Changes to a minibinder against the acetyltransferase NatE

The target is the N-terminal methionine N(alpha)-acetyltransferase NatE from Agaricomycetes.

Target sequence: MSSNATKVPPRVSFASITPNNIGTVRKLNSVLFPIKYSEKFYQGLLLPEVEDFCKLVYYNDIPVGTICCRLENKDNQMHLYLMTMGVLAPYRSRSLGSQSLELVINAAEGRSKPKINKIYLHVQVSNDGAKSFYERHGFKEVGCTPVITVIRYPATAERATHTRG

Starting binder sequence: NEEEKEMKKIIEKLKEAIKELAKEGAGLEKISEKIFILVLEKFLGKMTRKQAKILSENLPKELKKYIKDEDEIEDFLQQLLGNQEQ

Folding the sequences together gives this model.
Amino acid sequence: MSSNATKVPPRVSFASITPNNIGTVRKLNSVLFPIKYSEKFYQGLLLPEVEDFCKLVYYNDIPVGTICCRLENKDNQMHLYLMTMGVLAPYRSRSLGSQSLELVINAAEGRSKPKINKIYLHVQVSNDGAKSFYERHGFKEVGCTPVITVIRYPATAERATHTRG
Amino acid sequence: NEEEKEMKKIIEKLKEAIKELAKEGAGLEKISEKIFILVLEKFLGKMTRKQAKILSENLPKELKKYIKDEDEIEDFLQQLLGNQEQ
């Protein structure tokens, strides 16, 4: 057996949330987070405009995580709010959170109608691990205690680096 | 048990704060600031999942008495109890 002595790399995939798989999303969220989210929260995940920003995370065909966002029209600008992102404890430290976040960031940067003006979320002031994680992905801390806002502006950093091109 | 007794005590304190601020005409912004302070003071960011779940079940019941926008309440809970894991 050619693969017997050699470990096959894990297959990581992301599925759009649909009525057929939303039960899995509910179950994962109930394990991952302390909040019992409303029906409106879950109905919001099924909206066509957020399909690219709401995903089930699979590791070797096992659903192990979720990333759920919403779109907000504030001051005539479209903001992407990251509501929840989590991976089951046995599957952490395998870059699944980073891959999930990068998937959403890339989708937001590619969106032109409407253009996404920022991606943001809230992090508790005491959560240095989360702050470090988002900072590594280009988010910047804004706000005051006890909750901080971390924001990423799509395409802004790349434009700044190419001002003399 | 003792954890449940302590949780009941903080929940009553939060309910009293919500009621008092709502009587003064405060909206969710002012009420949420007070709740954030009281929760941070009590737990210093070291709330267990069980404690967070108890708050997530009790706070909306009280807030809905004074705050009509349920989306704002859910957003507040996400900010207060936010996910800690990556």
């Amino acid at each position: 057996m050619s693969s017997n002595a050699t470990k096959v790399p894990p297959r990581v995939s992301f599925a759009s949330i649909t009525p057929n798989n939303i039960g899995t999303v509910r179950k994962l969220n109930s394990v991952l987070f302390p909040i019992k989210y409303s029906e409106k929260f879950y109905q919001g995940l099924l909206l066509p405009e957020v399909e690219d920003f709401c995903k089930l995370v699979y590791y070797n065909d096992i659903p192990v995580g979720t990333i759920c966002c919403r779109l907000e029209n504030k001051d005539n600008q479209m903001h992407l709010y990251l509501m929840t992102m989590g991976v089951l404890a046995p599957y952490r430290s395998r870059s699944l959170g980073s891959q999930s976040l990068e998937l959403v960031i890339n989708a937001a940067e590619g969106r032109s109608k409407p253009k996404i003006n920022k991606i943001y979320l809230h992090v508790q002031v005491s959560n240095d691990g989360a702050k470090s994680f988002y900072e590594r992905h280009g988010f910047k801390e804004v706000g005051c205690t006890p909750v901080i806002t971390v924001i990423r502006y799509p395409a802004t950093a790349e434009r700044a680096t190419h001002t003399r091109g | 048990n003792e954890e449940e007794k302590e949780m009941k005590k903080i929940i009553e304190k939060l309910k009293e704060a919500i009621k008092e601020l709502a009587k003064e005409g405060a909206g969710l912004e002012k009420i949420s600031e007070k709740i954030f302070i009281l929760v941070l003071e009590k737990f210093l960011g070291k709330m267990t999942r069980k404690q967070a779940k108890i708050l997530s079940e009790n706070l909306p019941k009280e807030l809905k008495k004074y705050i009509k926008d349920e989306d704002e309440i859910e957003d507040f809970l996400q900010q207060l109890l936010g996910n800690q894991e990556q």

All structures and effects on binding described here come from computed models of the complex, not from measurements.

What happens when the starting binder, the first parent, receives Gln78Ile in helix 4? The change is predicted to be beneficial, and the mutant becomes the parent. Glutamine hydrogen-bonds to target Tyr37 and the backbone of target Met83, whereas isoleucine packs against the tyrosine, suggesting that a hydrophobic side chain suits this spot. Binder Arg49 and Gln84 also form new hydrogen bonds, which may contribute.

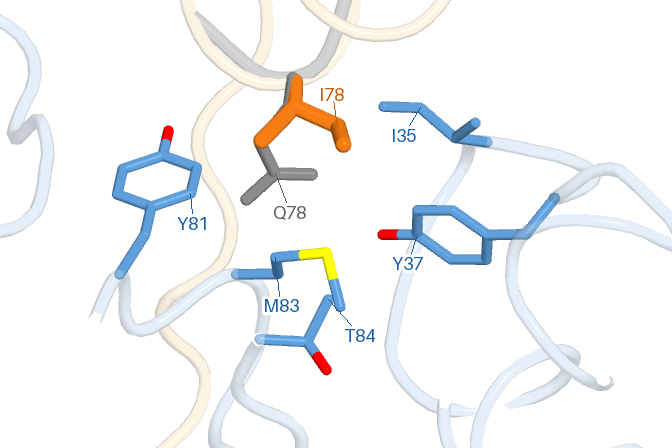
Gln78Ile near target Tyr37 and Met83, with the old side chain gray, the new one orange and target residues blue. Each close-up shows one of several predicted models, with close polar atoms joined by dashes; only those that persist from model to model count as bonds in the text.

How does Gln79Lys, at the next position in helix 4, fare? It is predicted to be neutral, so the parent stays. Both side chains lie against target His122, and the added positive charge finds no new partner.

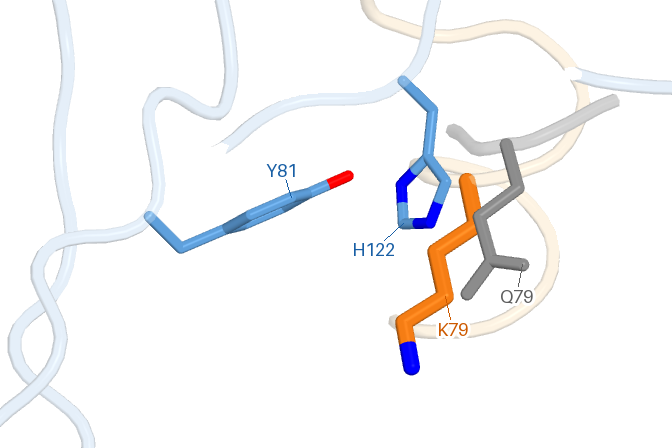
Gln79Lys beside target Tyr81 and His122.

What follows from combining Ser56Leu in helix 3, Asp75Lys and Leu80Arg in helix 4, and Glu85Met in the binder's C-terminal loop? The mutant ranks far worse and is dropped. In the parent, Ser56 hydrogen-bonds to the backbone of target Pro34, while Asp75 and Glu85 form salt bridges with target Arg70 and Arg92. Their replacements cannot make those bonds, but the mutant cannot be placed reliably on the target, so the cause remains uncertain.

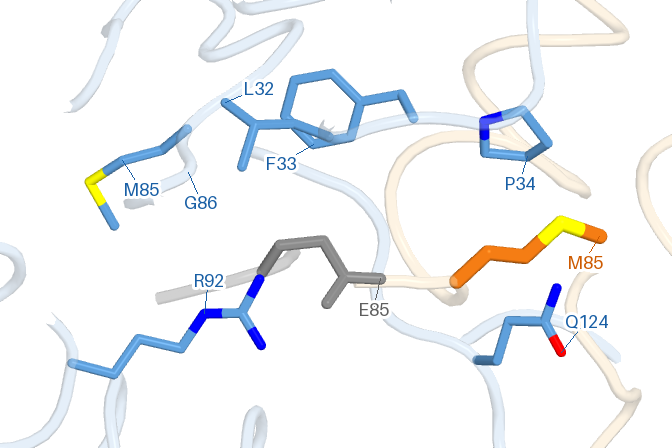
Glu85Met near target Phe33 and Arg92, with the mutant laid onto the parent's pose.

What does Arg49Phe do in helix 3? This mutant is predicted to bind more tightly and becomes the parent. Arginine hydrogen-bonds to the backbone of target Val31 and Leu32, while phenylalanine rests against target Phe33 and Pro34. Covering those two nonpolar rings is probably worth more than the hydrogen bonds given up.

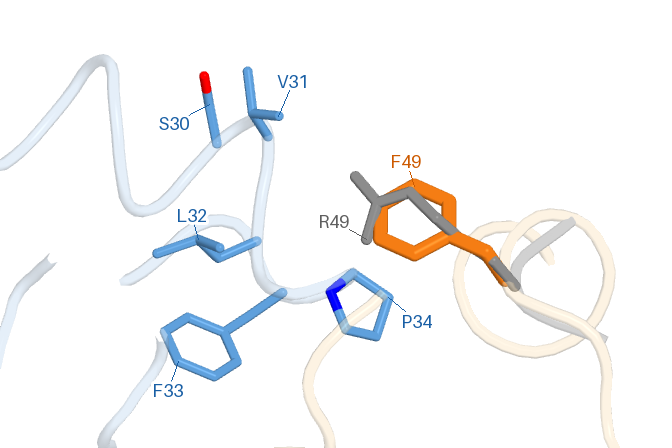
Arg49Phe alongside the target stretch from Ser30 to Pro34.

How do the loop changes Asn83Ser and Gln84Thr fare together? The calculation favors the pair, and both are carried forward. Ser83 trades a hydrogen bond to the backbone of target His122 for one to target Tyr37, packs against target Phe33 and Thr84, and pairs its backbone with target Met85. Where Gln84 only grazes the surface, binder Thr84 packs against and hydrogen-bonds to target Tyr134. The loop seems better seated, though this mutant alone cannot divide the credit.

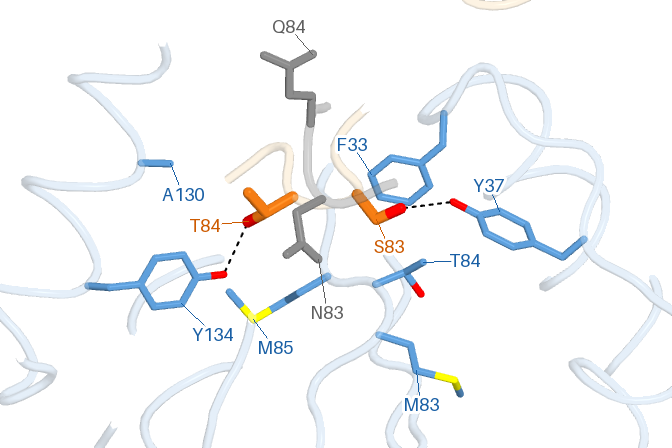
Asn83Ser and Gln84Thr among target Tyr37, Met85 and Tyr134.

What if Thr84Gln is made alone, leaving binder Ser83 in place? The mutant ranks worse, so threonine stays. Glutamine loses the contacts with target Tyr134, and neighboring binder Glu85 loses its backbone hydrogen bonds to target Met85 and Val87. Threonine's branched side chain may help keep the loop extended for pairing with that strand.

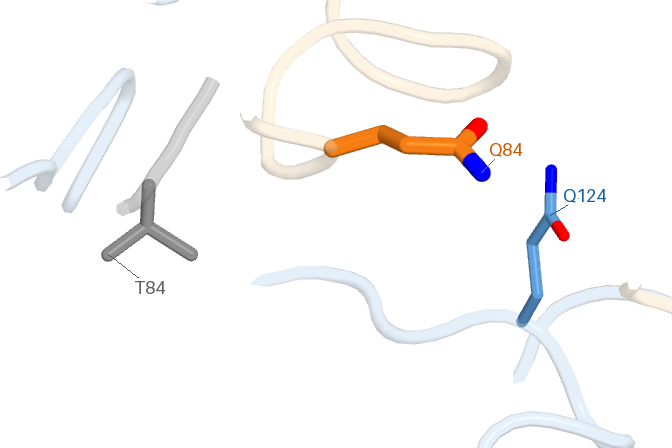
Thr84Gln near target Gln124, with the parent laid onto the mutant's pose.

What comes of Lys53Ala in helix 3 with Asp75Glu in helix 4? The pair is strongly disfavored by the calculation and is discarded. The changed residues' own contacts do not explain this: position 53 still skims target Pro34, and position 75 keeps its salt bridge to target Arg70. Binder Ser56 and Leu77, however, lose their contacts with the target's Pro34 and Ile35 segment, perhaps because the helices shift.

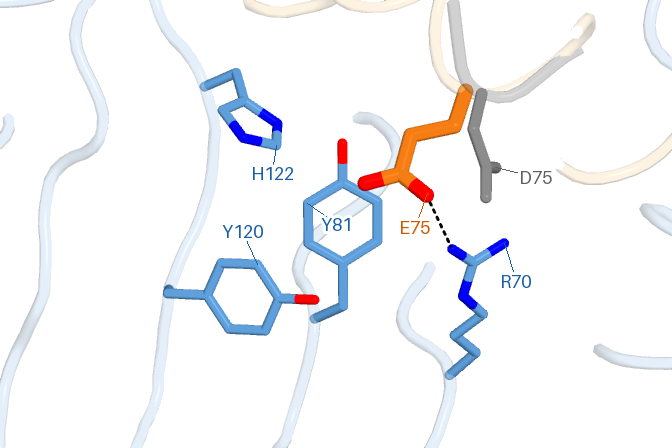
Asp75Glu near target Arg70, Tyr81 and His122.

Where does the combination of Gln79Arg and Ser83Asn rank? It comes out about level with the parent, which is retained. Arg79 lies against target His122 as glutamine does. Asn83 gives up the bond to target Tyr37 for one to the backbone of target Met83. Backbone pairing with target Met85 survives, which may be why either side chain serves.

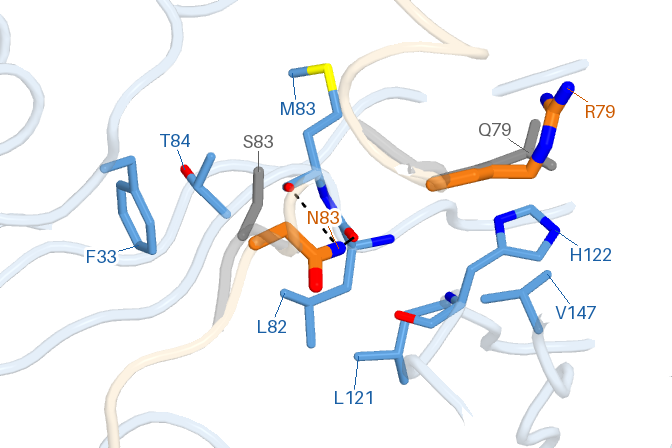
Ser83Asn and Gln79Arg near target Met83, His122 and Val147.

What is the effect of Phe36Asn in helix 2 with Asp71Asn in helix 4? The predicted effect is neutral, and neither is kept. Position 36 retains target Pro146 but loses target Val147, while position 71 still touches target Lys40 without the salt bridge. Either those interactions matter little, or gains elsewhere, such as binder Ile78 meeting target Tyr81, offset their loss.

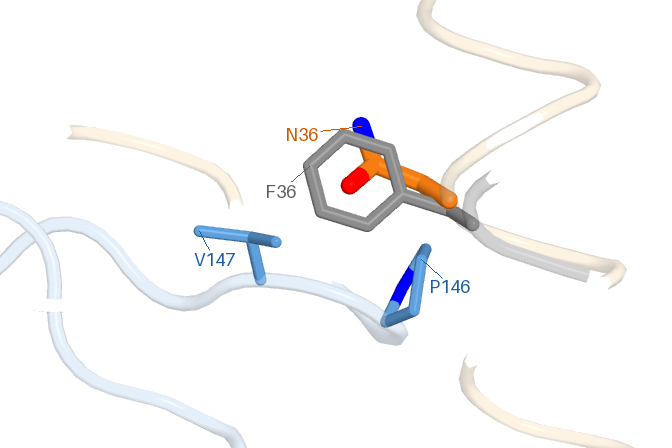
Phe36Asn beside target Pro146 and Val147.

How does Lys53Met in helix 3 compare with the parent? It ranks about the same and is not adopted. Methionine settles against target Pro34, which lysine hardly reaches, but extra nonpolar contact here apparently adds little.

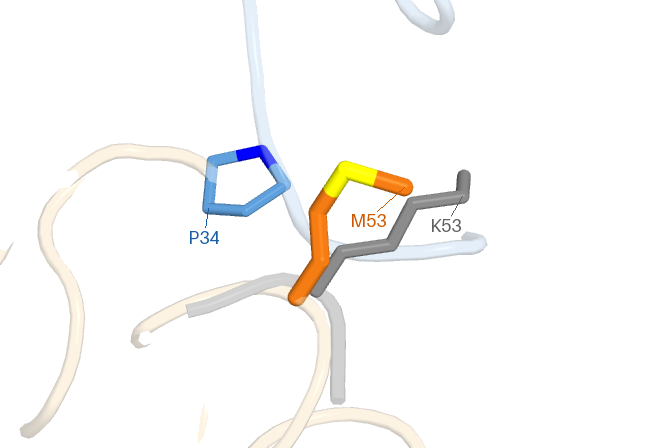
Lys53Met beside target Pro34.

What happens when Phe36Glu, Gln79Arg, Ser83Asn and Gln86Val are combined? Tighter binding is predicted, and all four pass into the parent. Glu36 keeps the packing against target Pro146 and Val147, Arg79 touches target Val147 as well as His122, and Asn83 hydrogen-bonds to that histidine's backbone. At the binder's tip, Val86 adds target Met85 and Gly97 to glutamine's contact with target Phe133, plausibly filling a hydrophobic recess. Because the changes at 79 and 83 are neutral as a pair, the gain probably needs Phe36Glu, Gln86Val or both.

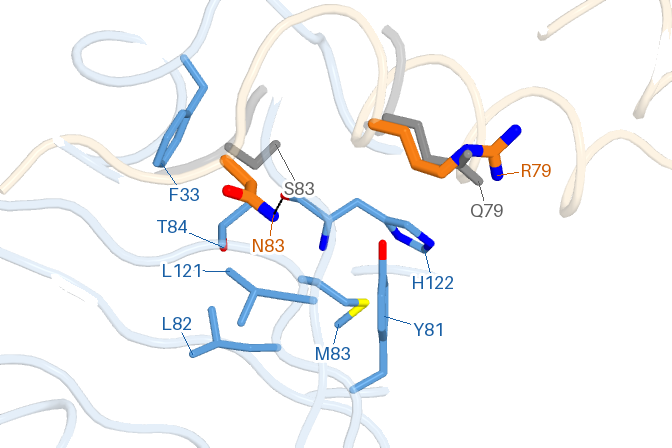
Ser83Asn and Gln79Arg among target Tyr81, Met83 and His122.

What results from Phe49Val, Leu77Met, Leu81Gly and Asn83Gln together? The set is predicted to be strongly deleterious and is dropped. Val49 loses the ring's contacts with target Val31, Phe33 and Pro34, and Gly81 in helix 4 has no side chain to cover target Pro34 and Ile35, although Met77 still reaches the latter. Gln83 takes over target Tyr134 from binder Thr84. Lost hydrophobic packing and a rearranged loop could both contribute.

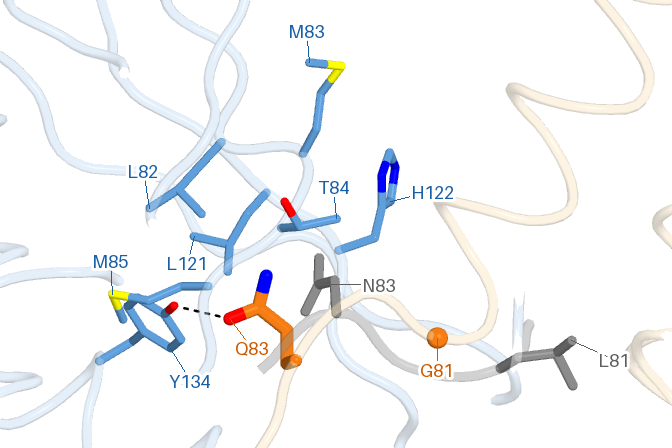
Asn83Gln and Leu81Gly with target Met85, Leu121 and Tyr134.

What does Ala52Leu do in helix 3? The mutant is predicted to bind more weakly, so alanine stays. Both residues touch target Pro34, while elsewhere binder Ile37 loses target Pro146 and other contacts form. The larger side chain may nudge the binder out of position, but the contacts give no clear explanation.

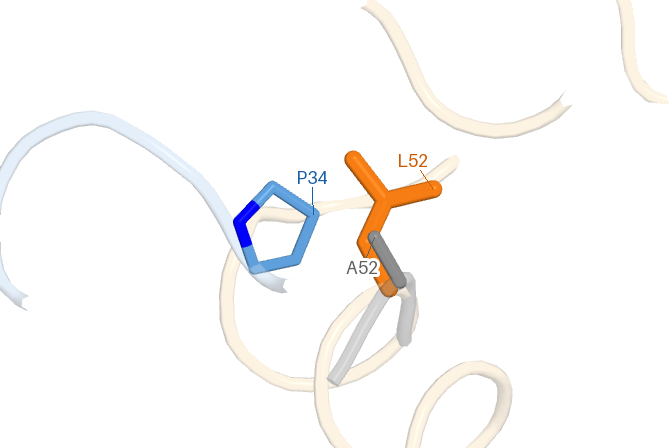
Ala52Leu beside target Pro34.

How does the loop change Glu85Val fare? The calculation shows no real preference, and glutamate remains. Valine forfeits the salt bridge to target Arg92 but adds packing against target Leu32 and Gly86. Both residues pair with the backbone of target Met85 and Val87, which suggests that this pairing matters more than the charge.

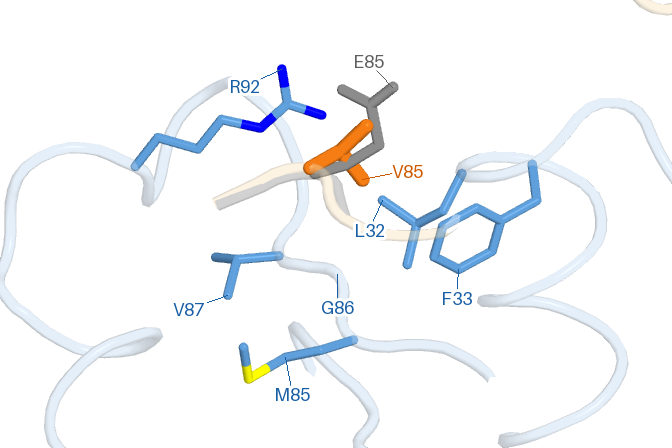
Glu85Val among target Leu32, Phe33, Val87 and Arg92.

Where does a mutant with Glu36Phe, Phe49Arg, Ala52Lys and Ser56Tyr rank? It ranks far worse, leaving the parent in place. No dependable model of the complex emerges, so its contacts are unknown. In the parent, Phe49, Ala52 and Ser56 all meet target Pro34. Losing the ring and enlarging position 52 are each unfavorable in other comparisons, and tyrosine may add crowding.

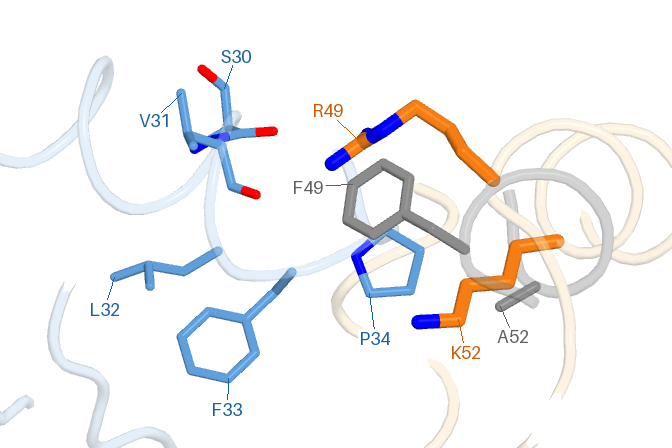
Phe49Arg and Ala52Lys near target Phe33 and Pro34, with the mutant laid onto the parent's pose.

What about Glu33His in helix 2, together with Glu74Ile and Leu77Trp in helix 4 and Val86Met at the tip? Much weaker binding is predicted, and none is kept. Ile74 touches target Phe41 but cannot reproduce glutamate's hydrogen bonds to target Ser38, and Met86 retains only target Phe133. Trp77 still meets target Ile35, while His33 merely brushes target Pro146. The losses at 74 and 86 are plausible causes, though neither is isolated.

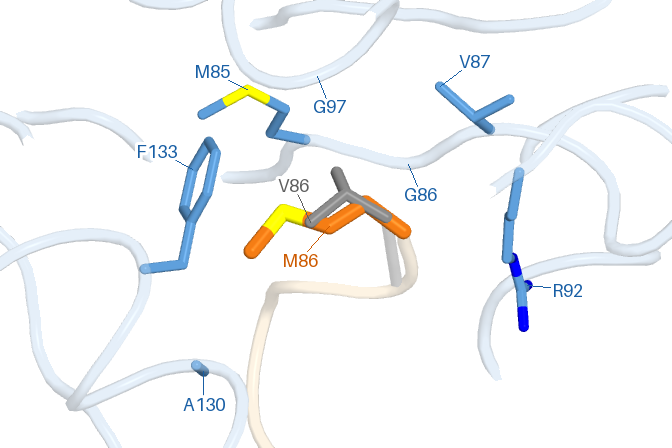
Val86Met near target Met85, Gly97 and Phe133.

What is the outcome of Glu36Gln with Leu77Lys? The calculation strongly disfavors this mutant, and the parent stands. Gln36 loses hold of target Pro146 and Val147. Lys77 hydrogen-bonds to the backbone of target Lys36 but brings a charged side chain against nonpolar target Ile35, which may be costly. The two effects cannot be separated.

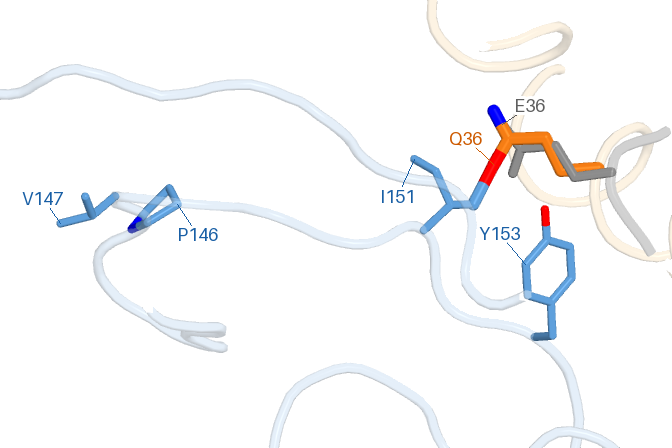
Glu36Gln near target Pro146 and Val147.

The best design overall carries Phe36Glu, Arg49Phe, Gln78Ile, Gln79Arg, Gln84Thr and Gln86Val, and it ranks far better than the starting binder.

Its sequence is: NEEEKEMKKIIEKLKEAIKELAKEGAGLEKISEKIEILVLEKFLGKMTFKQAKILSENLPKELKKYIKDEDEIEDFLIRLLGNTEV

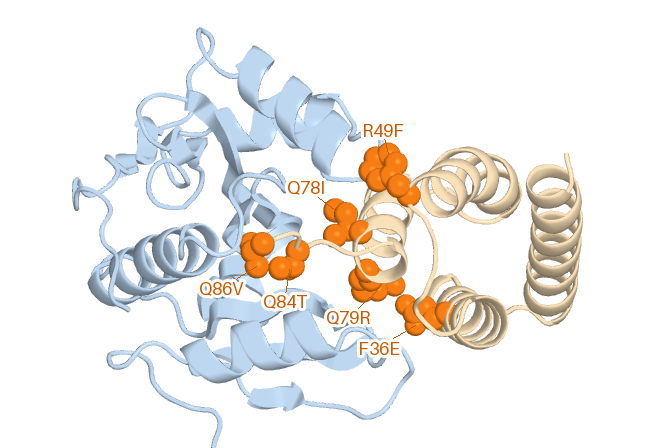
The final complex, with the target pale blue, the binder pale orange and side chains that differ from the start as orange spheres.

The predictions favor a binder that covers the target loop from Phe33 to Tyr37 with hydrophobic side chains. An aromatic ring at binder position 49 and isoleucine at 78 are each supported by a single change. Leucines at 77 and 81 also appear useful, though only on evidence from combined changes. The same caution applies to the polar anchors: binder Ser56 on the backbone of target Pro34, binder Glu74 on target Ser38, and binder Asp75 on target Arg70.

They also favor a C-terminal loop that pairs its backbone with target Met85 and Val87, with threonine at binder position 84 engaging target Tyr134 and possibly a compact hydrophobic residue at 86. Binder positions 53, 79 and 85 tolerate some variation, 83 accepts serine or asparagine, and 36 need not be aromatic.

The models argue against glutamine at binder position 84, arginine at 49 and added bulk at 52. More tentatively, they disfavor large residues at 56, removal of the side chain at 81, and replacement of Glu74, Asp75 or Leu77, even by a similar residue at the latter two.